The target is the ATP synthase epsilon chain: MAELNVDLVAADRKVWSGAAREVSAPSADGQIGILAGHTPLLAVLRPGTVKVSTAPGQVAVEARVTGGFVSVDGDVVTIVVDGIDEPSEAAHA

The starting design is an 86-residue minibinder: SMEDYRVIFRNLPSGLEITTPAEDPKEEAKRMIDFMDRFLDRTLERAERLEYESEEEKREFLRDLPEKVRRLRKIGKRFRELLDEL

Predicted complex (target, then binder):
């Protein structure tokens, strides 16, 4: 079974790390989808949504970022962002 | 300034591909990598200046973050080398 190893980080915290099936990121060429076996890639991120899916229909992260960079190499996806404008933290309410 | 660089590098089986609307794709790609390196420097500096809830949390995060930063620097260096070979 092929999977990605994903790290999504900002300067103030580790947002998410783990195994995933797909990463969707907002690039200059629109949303790019990254799956296992993806060729090496480096891209600047535009403001938009980063989505990390662990299985069909299972979204582990859906975070709005203000910018950053994404790299892919050998099924390792590393995303370092300038800032995160997440949906509400009111999950406890 | 924090301009939105529209650059994507791909190392395809057919060779290096650069996607950008810029007039000089190789130079824009090099500028993007330089900008990324400065962005990564600032990210590390910001993380070092933060207050943490515990010494353990600080030590763990400041150990882990440079490793993630290094991955981006490494691929950026690799792509810069490929650009210079063209």
């Amino acid at each position: 079974m092929a999977e990605l190893n994903v790290d999504l980080v900002a300067a103030d915290r580790k947002v998410w790390s783990g195994a995933a099936r797909e990463v969707s990121a907002p690039s200059a060429d629109g949303q790019i989808g990254i799956l296992a076996g993806h060729t090496p890639l480096l891209a600047v991120l535009r403001p938009g949504t980063v989505k990390v899916s662990t299985a069909p229909g299972q979204v582990a992260v859906e975070a709005r970022v203000t910018g950053g960079f994404v790299s892919v190499d050998g099924d390792v996806v590393t995303i370092v962002v300038d800032g995160i404008d997440e949906p509400s933290e009111a999950a406890h309410a | 300034s924090m301009e939105d660089y529209r650059v994507i590098f791909r190392n395809l089986p057919s060779g290096l591909e650069i996607t950008t609307p810029a007039e000089d794709p190789k130079e824009e790609a090099k500028r993007m990598i330089d900008f990324m390196d400065r962005f990564l420097d600032r990210t590390l500096e910001r993380a070092e200046r933060l207050e943490y809830e515990s010494e353990e949390e600080k030590r763990e995060f400041l150990r882990d973050l440079p490793e993630k930063v290094r991955r981006l620097r490494k691929i950026g260096k690799r792509f810069r080398e490929l650009l210079d070979e063209l």

The site is built mostly from the target's β-strands. The binder's first strand pairs with the target backbone at Pro40, Leu42 and Val44, while its two helices cover a largely nonpolar surface that includes target Val9, Ala11, Leu42, Phe69 and Val80. Target Ser71 and Thr78 add hydroxyl groups to the site, and Asp7 and Asp82 add negative charge. All structures here, and all verdicts on binding, come from computation rather than measurement.

What does Ala47Ser do in the binder's first helix, where the alanine just grazes target Ala11? It is computed to be strongly unfavorable. The variant cannot be placed reliably on the target, so there are no new contacts to interpret. Serine is more polar than alanine and less suited to a helix, and either property might matter.

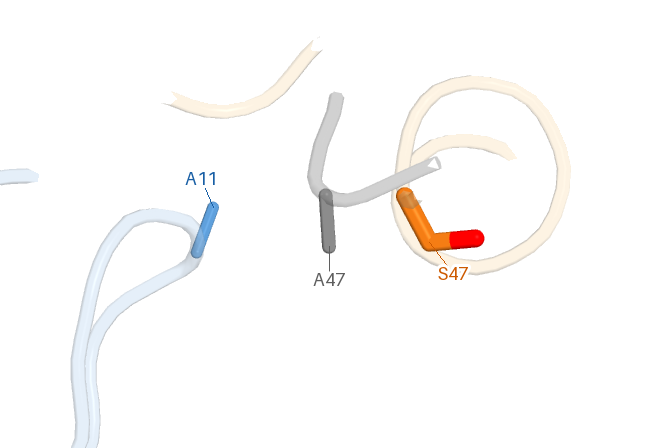
Ala47Ser overlaid on the baseline pose near target Ala11, with the old side chain in gray, the new one in orange and the target in blue. These views use one predicted model apiece and draw its polar contacts as dashes; a bond that most other predictions lack is treated as absent in the text.

How does Leu72Glu fare in the second helix, where the leucine rests against target Phe69, Ser71 and Val80? Predicted affinity falls steeply. The glutamate hydrogen-bonds to target Ser71 and Thr78 but leaves Phe69 and Val80, and binder Arg46 loses its salt bridge to target Asp82. The new bonds probably cannot repay the cost of burying a charge and giving up nonpolar packing.

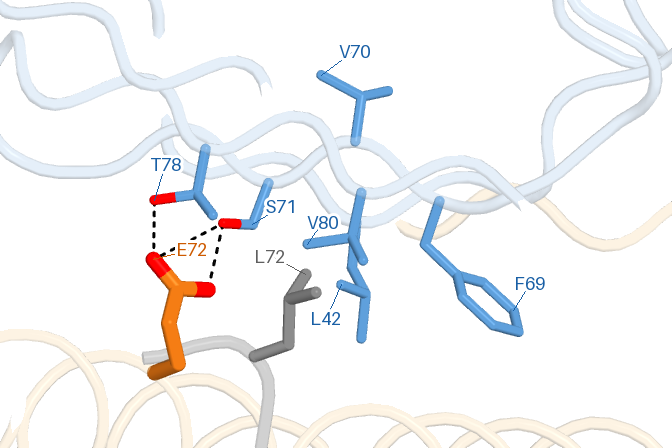
Leu72Glu among target Leu42, Phe69, Ser71, Thr78 and Val80.

What about Phe79Ile, further along that helix, where the ring lies across target Pro40, Leu41 and Leu42? The modelled interaction gets much weaker. Isoleucine reaches only Leu42, which suggests that a hydrophobic side chain also needs enough reach to cover this patch.

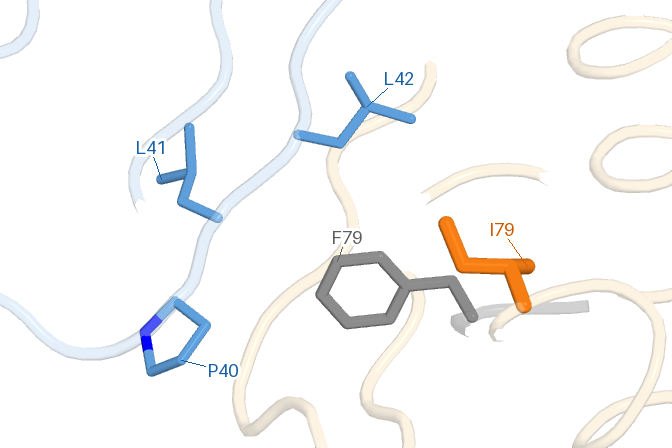
Phe79Ile beside target Pro40, Leu41 and Leu42.

What follows from Val7Ser in the first strand, where the valine shares a backbone hydrogen bond with target Val44? The change is predicted to be highly deleterious, and no dependable bound arrangement emerges. Serine has the same backbone groups, but valine is nonpolar and favors strands, so it may help hold this segment in shape for pairing.

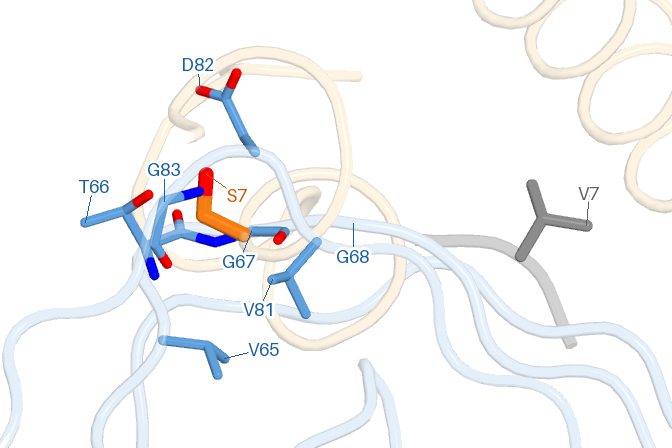
Val7Ser superimposed on the baseline pose, with target residues including Gly67, Gly68, Val81 and Asp82.

Does Ile75Leu matter, at a second-helix position touching target Leu42 and Ser71? Predicted affinity rises, and this variant replaces the starting design as the baseline. The leucine keeps only the Ser71 contact, while binder Leu72 shifts from target Ser71 to Thr78. These contacts do not obviously explain the gain, though leucine's greater preference for helices may contribute.

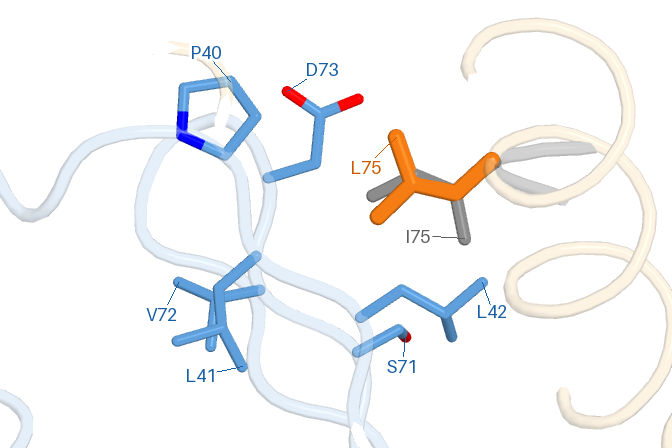
Ile75Leu with nearby target residues, including Leu42, Ser71 and Asp73.

With Leu75 in the binder, how does Phe79Ile behave, given that the ring still spans target Pro40, Leu41 and Leu42? It is again computed to be strongly unfavorable. As before, isoleucine touches Leu42 alone, so the preference for the ring holds with either residue at binder position 75.

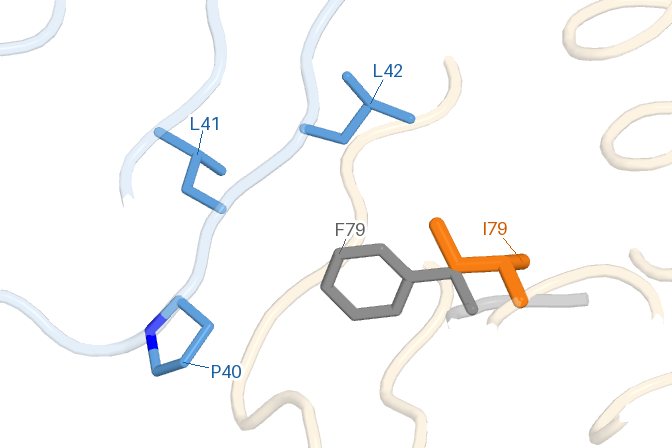
Phe79Ile shown with the target stretch from Pro40 to Leu42.

What happens with Leu72Asn, now that the leucine contacts target Phe69, Thr78 and Val80? The modelled interaction weakens sharply. Asparagine hydrogen-bonds to target Ser71 and Thr78 and gives up Phe69 and Val80, much as glutamate does. Since asparagine is neutral, charge alone cannot explain both results, and lost hydrophobic packing is the likelier common cause.

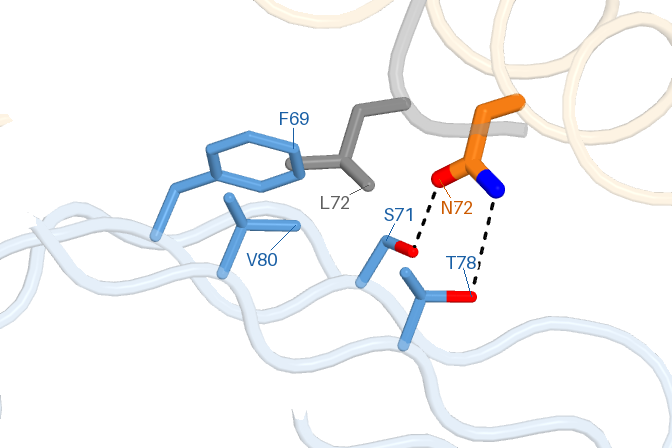
Leu72Asn facing target Phe69, Ser71, Thr78 and Val80.

What is the effect of Tyr52Phe, in a binder loop that only brushes target Ala11? It is predicted to be deleterious. Phenylalanine makes no persistent target contact, although binder Asp64 gains a salt bridge to target Lys14. The interface offers little explanation; the tyrosine hydroxyl may support the loop itself.

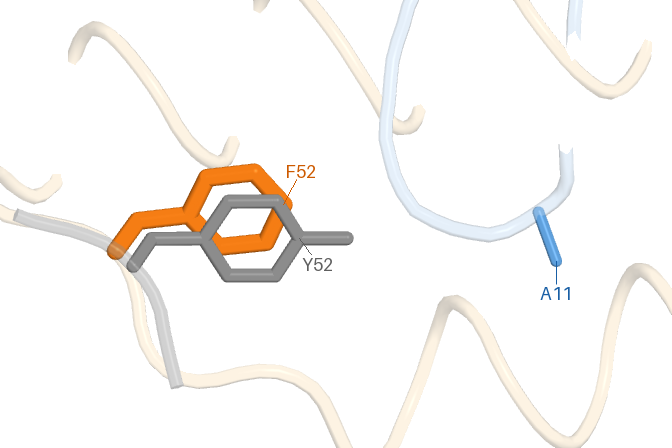
Tyr52Phe in the vicinity of target Ala11.

How does the first helix take Phe39Met, where the ring meets target Phe69, Val80, Val81 and Asp82? Predicted affinity falls. Methionine covers similar ground, trading target Asp82 for Gly68, but binder Met32 and Phe35 lose target Phe69 and binder Leu40 loses target Val80. A rigid ring may organize this cluster better than a flexible chain.

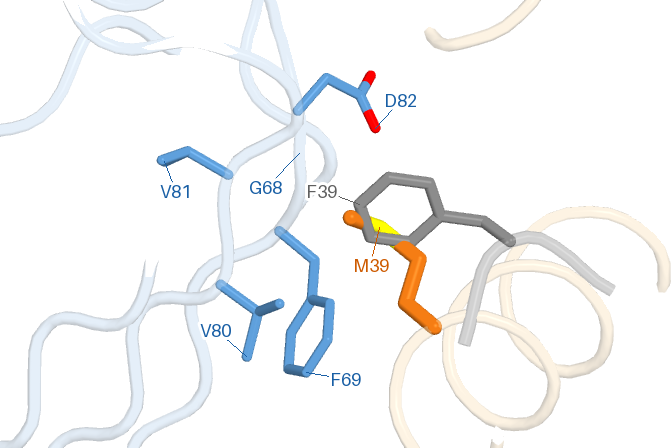
Phe39Met against target Gly68, Phe69, Val80, Val81 and Asp82.

What comes of reversing a charge with Arg71Glu? This second-helix arginine forms a salt bridge with target Asp7, leans on Val76 and Thr78, and hydrogen-bonds to Thr78. The change is predicted to be about neutral, and the baseline stays. Glutamate retains only the packing against Thr78, so the arginine's polar bonds seem to add little net benefit, perhaps because water competes for them.

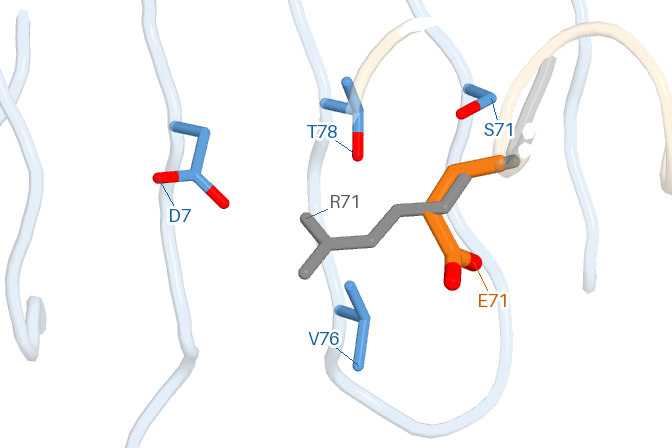
Arg71Glu near target Asp7, Ser71, Val76 and Thr78.

And Phe79Tyr, which adds a hydroxyl to the ring lying on target Pro40, Leu41 and Leu42? The modelled interaction gets far weaker. Tyrosine contacts only Leu42, and binder Asn11 stops packing against target Pro40. Aromatic character is apparently not enough: the hydroxyl may not fit where the plain ring sits, leaving the same gap in coverage as isoleucine.

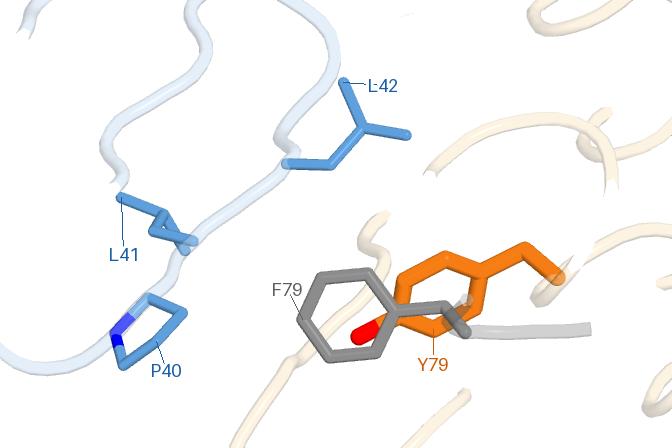
Phe79Tyr alongside target Pro40, Leu41 and Leu42.

Does Leu65Ile make a difference where the second helix touches target Val9? It is computed to be unfavorable. Isoleucine keeps that contact, but binder Phe61 loses target Ala11. Branching next to the backbone may disturb the helix or nudge its neighbors, in keeping with the preference for leucine at binder position 75.

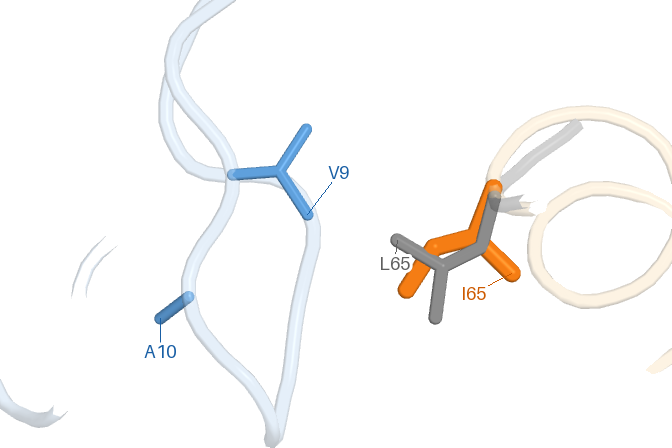
Leu65Ile next to target Val9 and Ala10.

What does Phe39Arg do, replacing the ring that contacts target Phe69, Val80, Val81 and Asp82? Predicted affinity drops. Arginine keeps target Phe69 and forms a salt bridge with Asp82, but no longer touches the valines. Together with the methionine result, this suggests that the spot suits a flat, nonpolar ring, whose packing an ion pair does not replace.

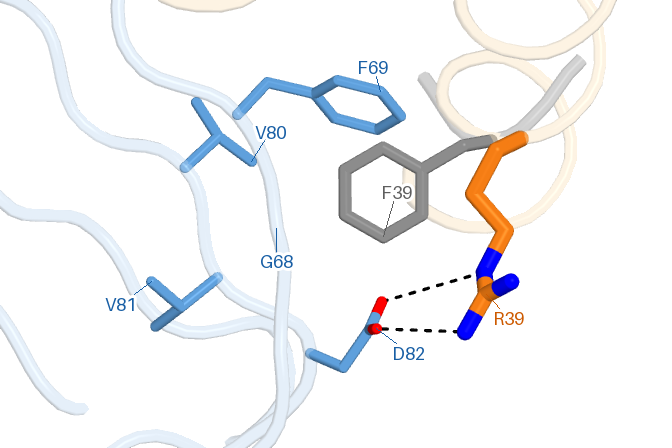
Phe39Arg amid target Gly68, Phe69, Val80, Val81 and Asp82.

How does Phe9Leu play out in the first strand, where the residue both packs against target Leu42 and hydrogen-bonds to its backbone? The modelled interaction gets stronger, and the change joins Ile75Leu in the baseline. The backbone bond survives, the packing contact goes, and binder Phe79 loses target Pro40. The contacts do not account for the improvement; possibly the smaller side chain fits better within the binder.

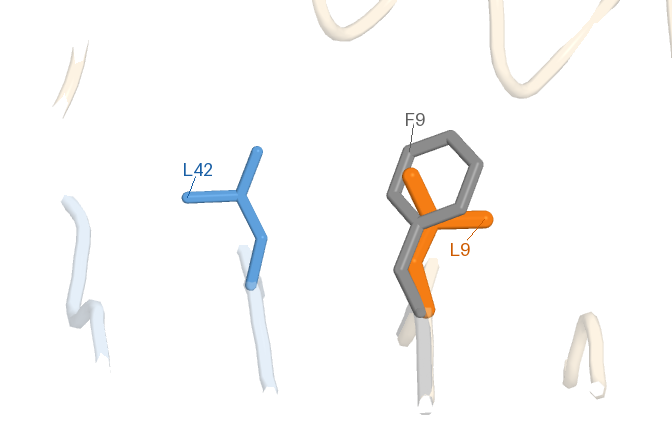
Phe9Leu beside target Leu42.

What about Thr19Gly in the second strand, where the threonine sits against target Asp29? It is predicted to be severely deleterious, leaving the binder's placement uncertain. Glycine removes the side chain and loosens the backbone, so a less stable binder sheet may matter as much as the contact itself.

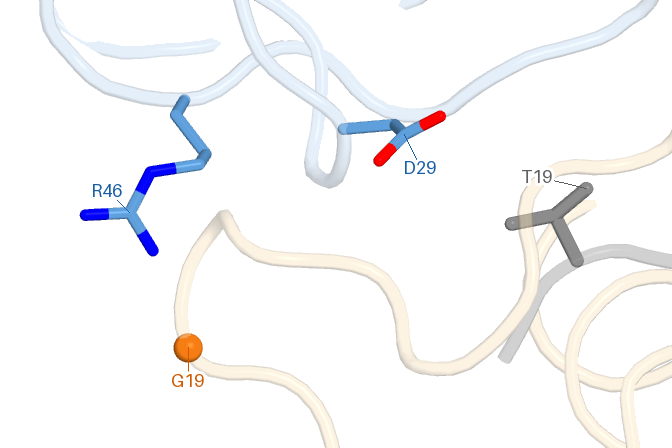
Thr19Gly overlaid on the baseline pose, with target Asp29 and Arg46.

What results from Thr43Trp in the first helix, where the threonine touches only target Ala11? It is computed to be favorable and is carried into the baseline. Tryptophan spreads over target Val9, Ala10, Ala11 and Val80 and hydrogen-bonds to the backbone of Val81. Binder Phe39 gives up target Val80, while binder Phe61 and Asp64 gain polar links to target Lys14. The indole likely fills space that threonine leaves open, with its NH finding a backbone partner.

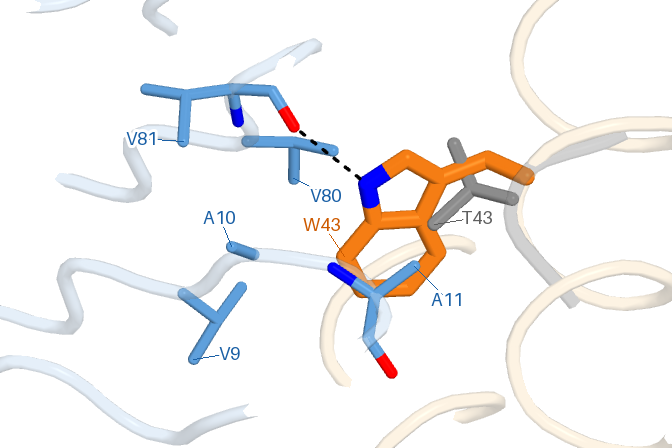
Thr43Trp with target Val9, Ala10, Ala11, Val80 and Val81.

How does Met36Glu fare, at a first-helix position resting on target Leu42 and Phe69? Predicted affinity falls a long way. Glutamate touches the same residues, but binder Met32 loses target Phe69, and binder Met2 loses target Val44 and Gly67. A carboxylate pressed against these nonpolar side chains probably sheds water without compensation.

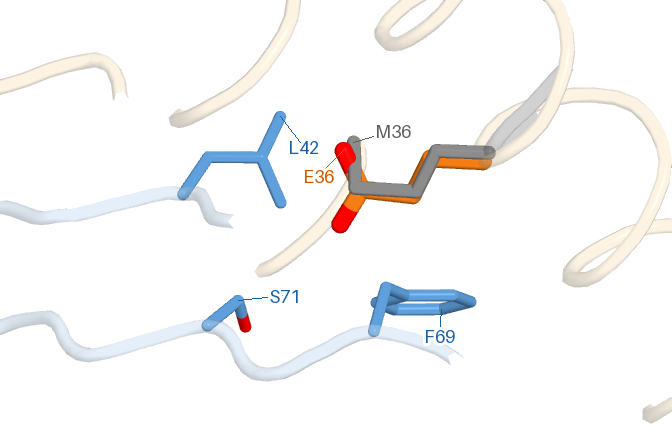
Met36Glu near target Leu42, Phe69 and Ser71, with the baseline binder overlaid on the variant's pose.

Does Phe35Tyr alter anything one residue away, where the ring contacts target Phe69? Predicted affinity is essentially unchanged, and the baseline keeps phenylalanine. Tyrosine preserves the contact, so there seems to be room here for a hydroxyl, unlike at binder position 79.

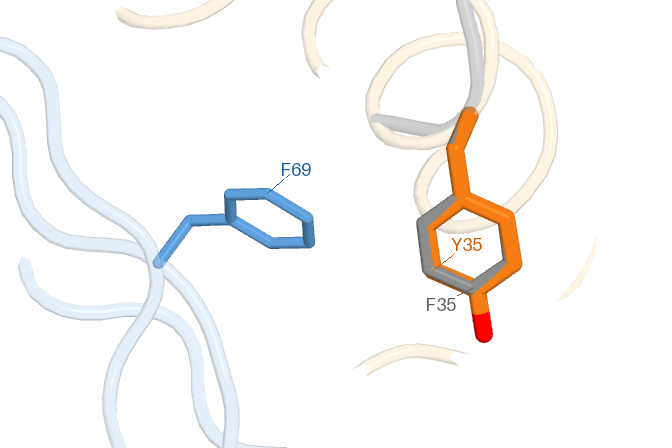
Phe35Tyr against target Phe69.

The best design overall is Phe9Leu/Thr43Trp/Ile75Leu, which has a confidently modelled interface and is computed to be far more favorable than the start: SMEDYRVILRNLPSGLEITTPAEDPKEEAKRMIDFMDRFLDRWLERAERLEYESEEEKREFLRDLPEKVRRLRKLGKRFRELLDEL

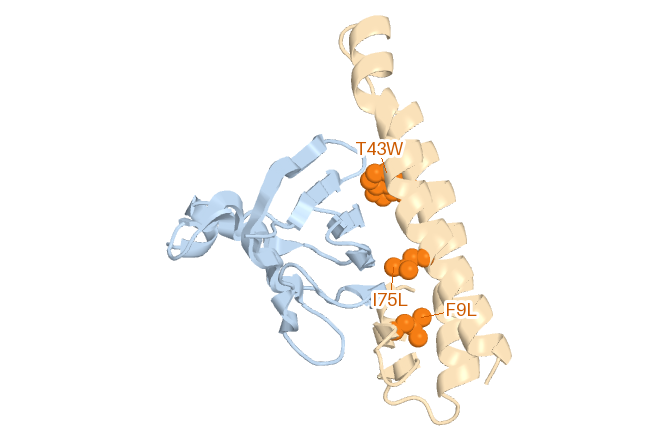
The whole final complex, with the target in pale blue, the binder in pale orange and the side chains that differ from the start as orange spheres.

Against this target, the predictions favor a binder that pairs a strand with the backbone from target Pro40 to Val44 and covers the adjoining surface with nonpolar side chains. In the binder's strands, they prefer Val7, Leu9 and Thr19. On its first helix, they favor Met36 against target Leu42 and Phe69, a phenyl ring at position 39, and tryptophan at 43 to reach from target Val9 to Val81. On its second helix, they favor leucine at 72 against target Phe69 and Val80, leucine over isoleucine at 65 and 75, and phenylalanine at 79 against target Leu41 and Leu42.

Binder position 35 tolerates tyrosine and 71 tolerates glutamate, while 52 does better with its tyrosine hydroxyl. The changes most worth avoiding, by these predictions, are glutamate at 36, glutamate or asparagine at 72, isoleucine or tyrosine at 79, serine at 7 or 47, and glycine at 19. New polar bonds are not predicted to pay when they displace nonpolar packing.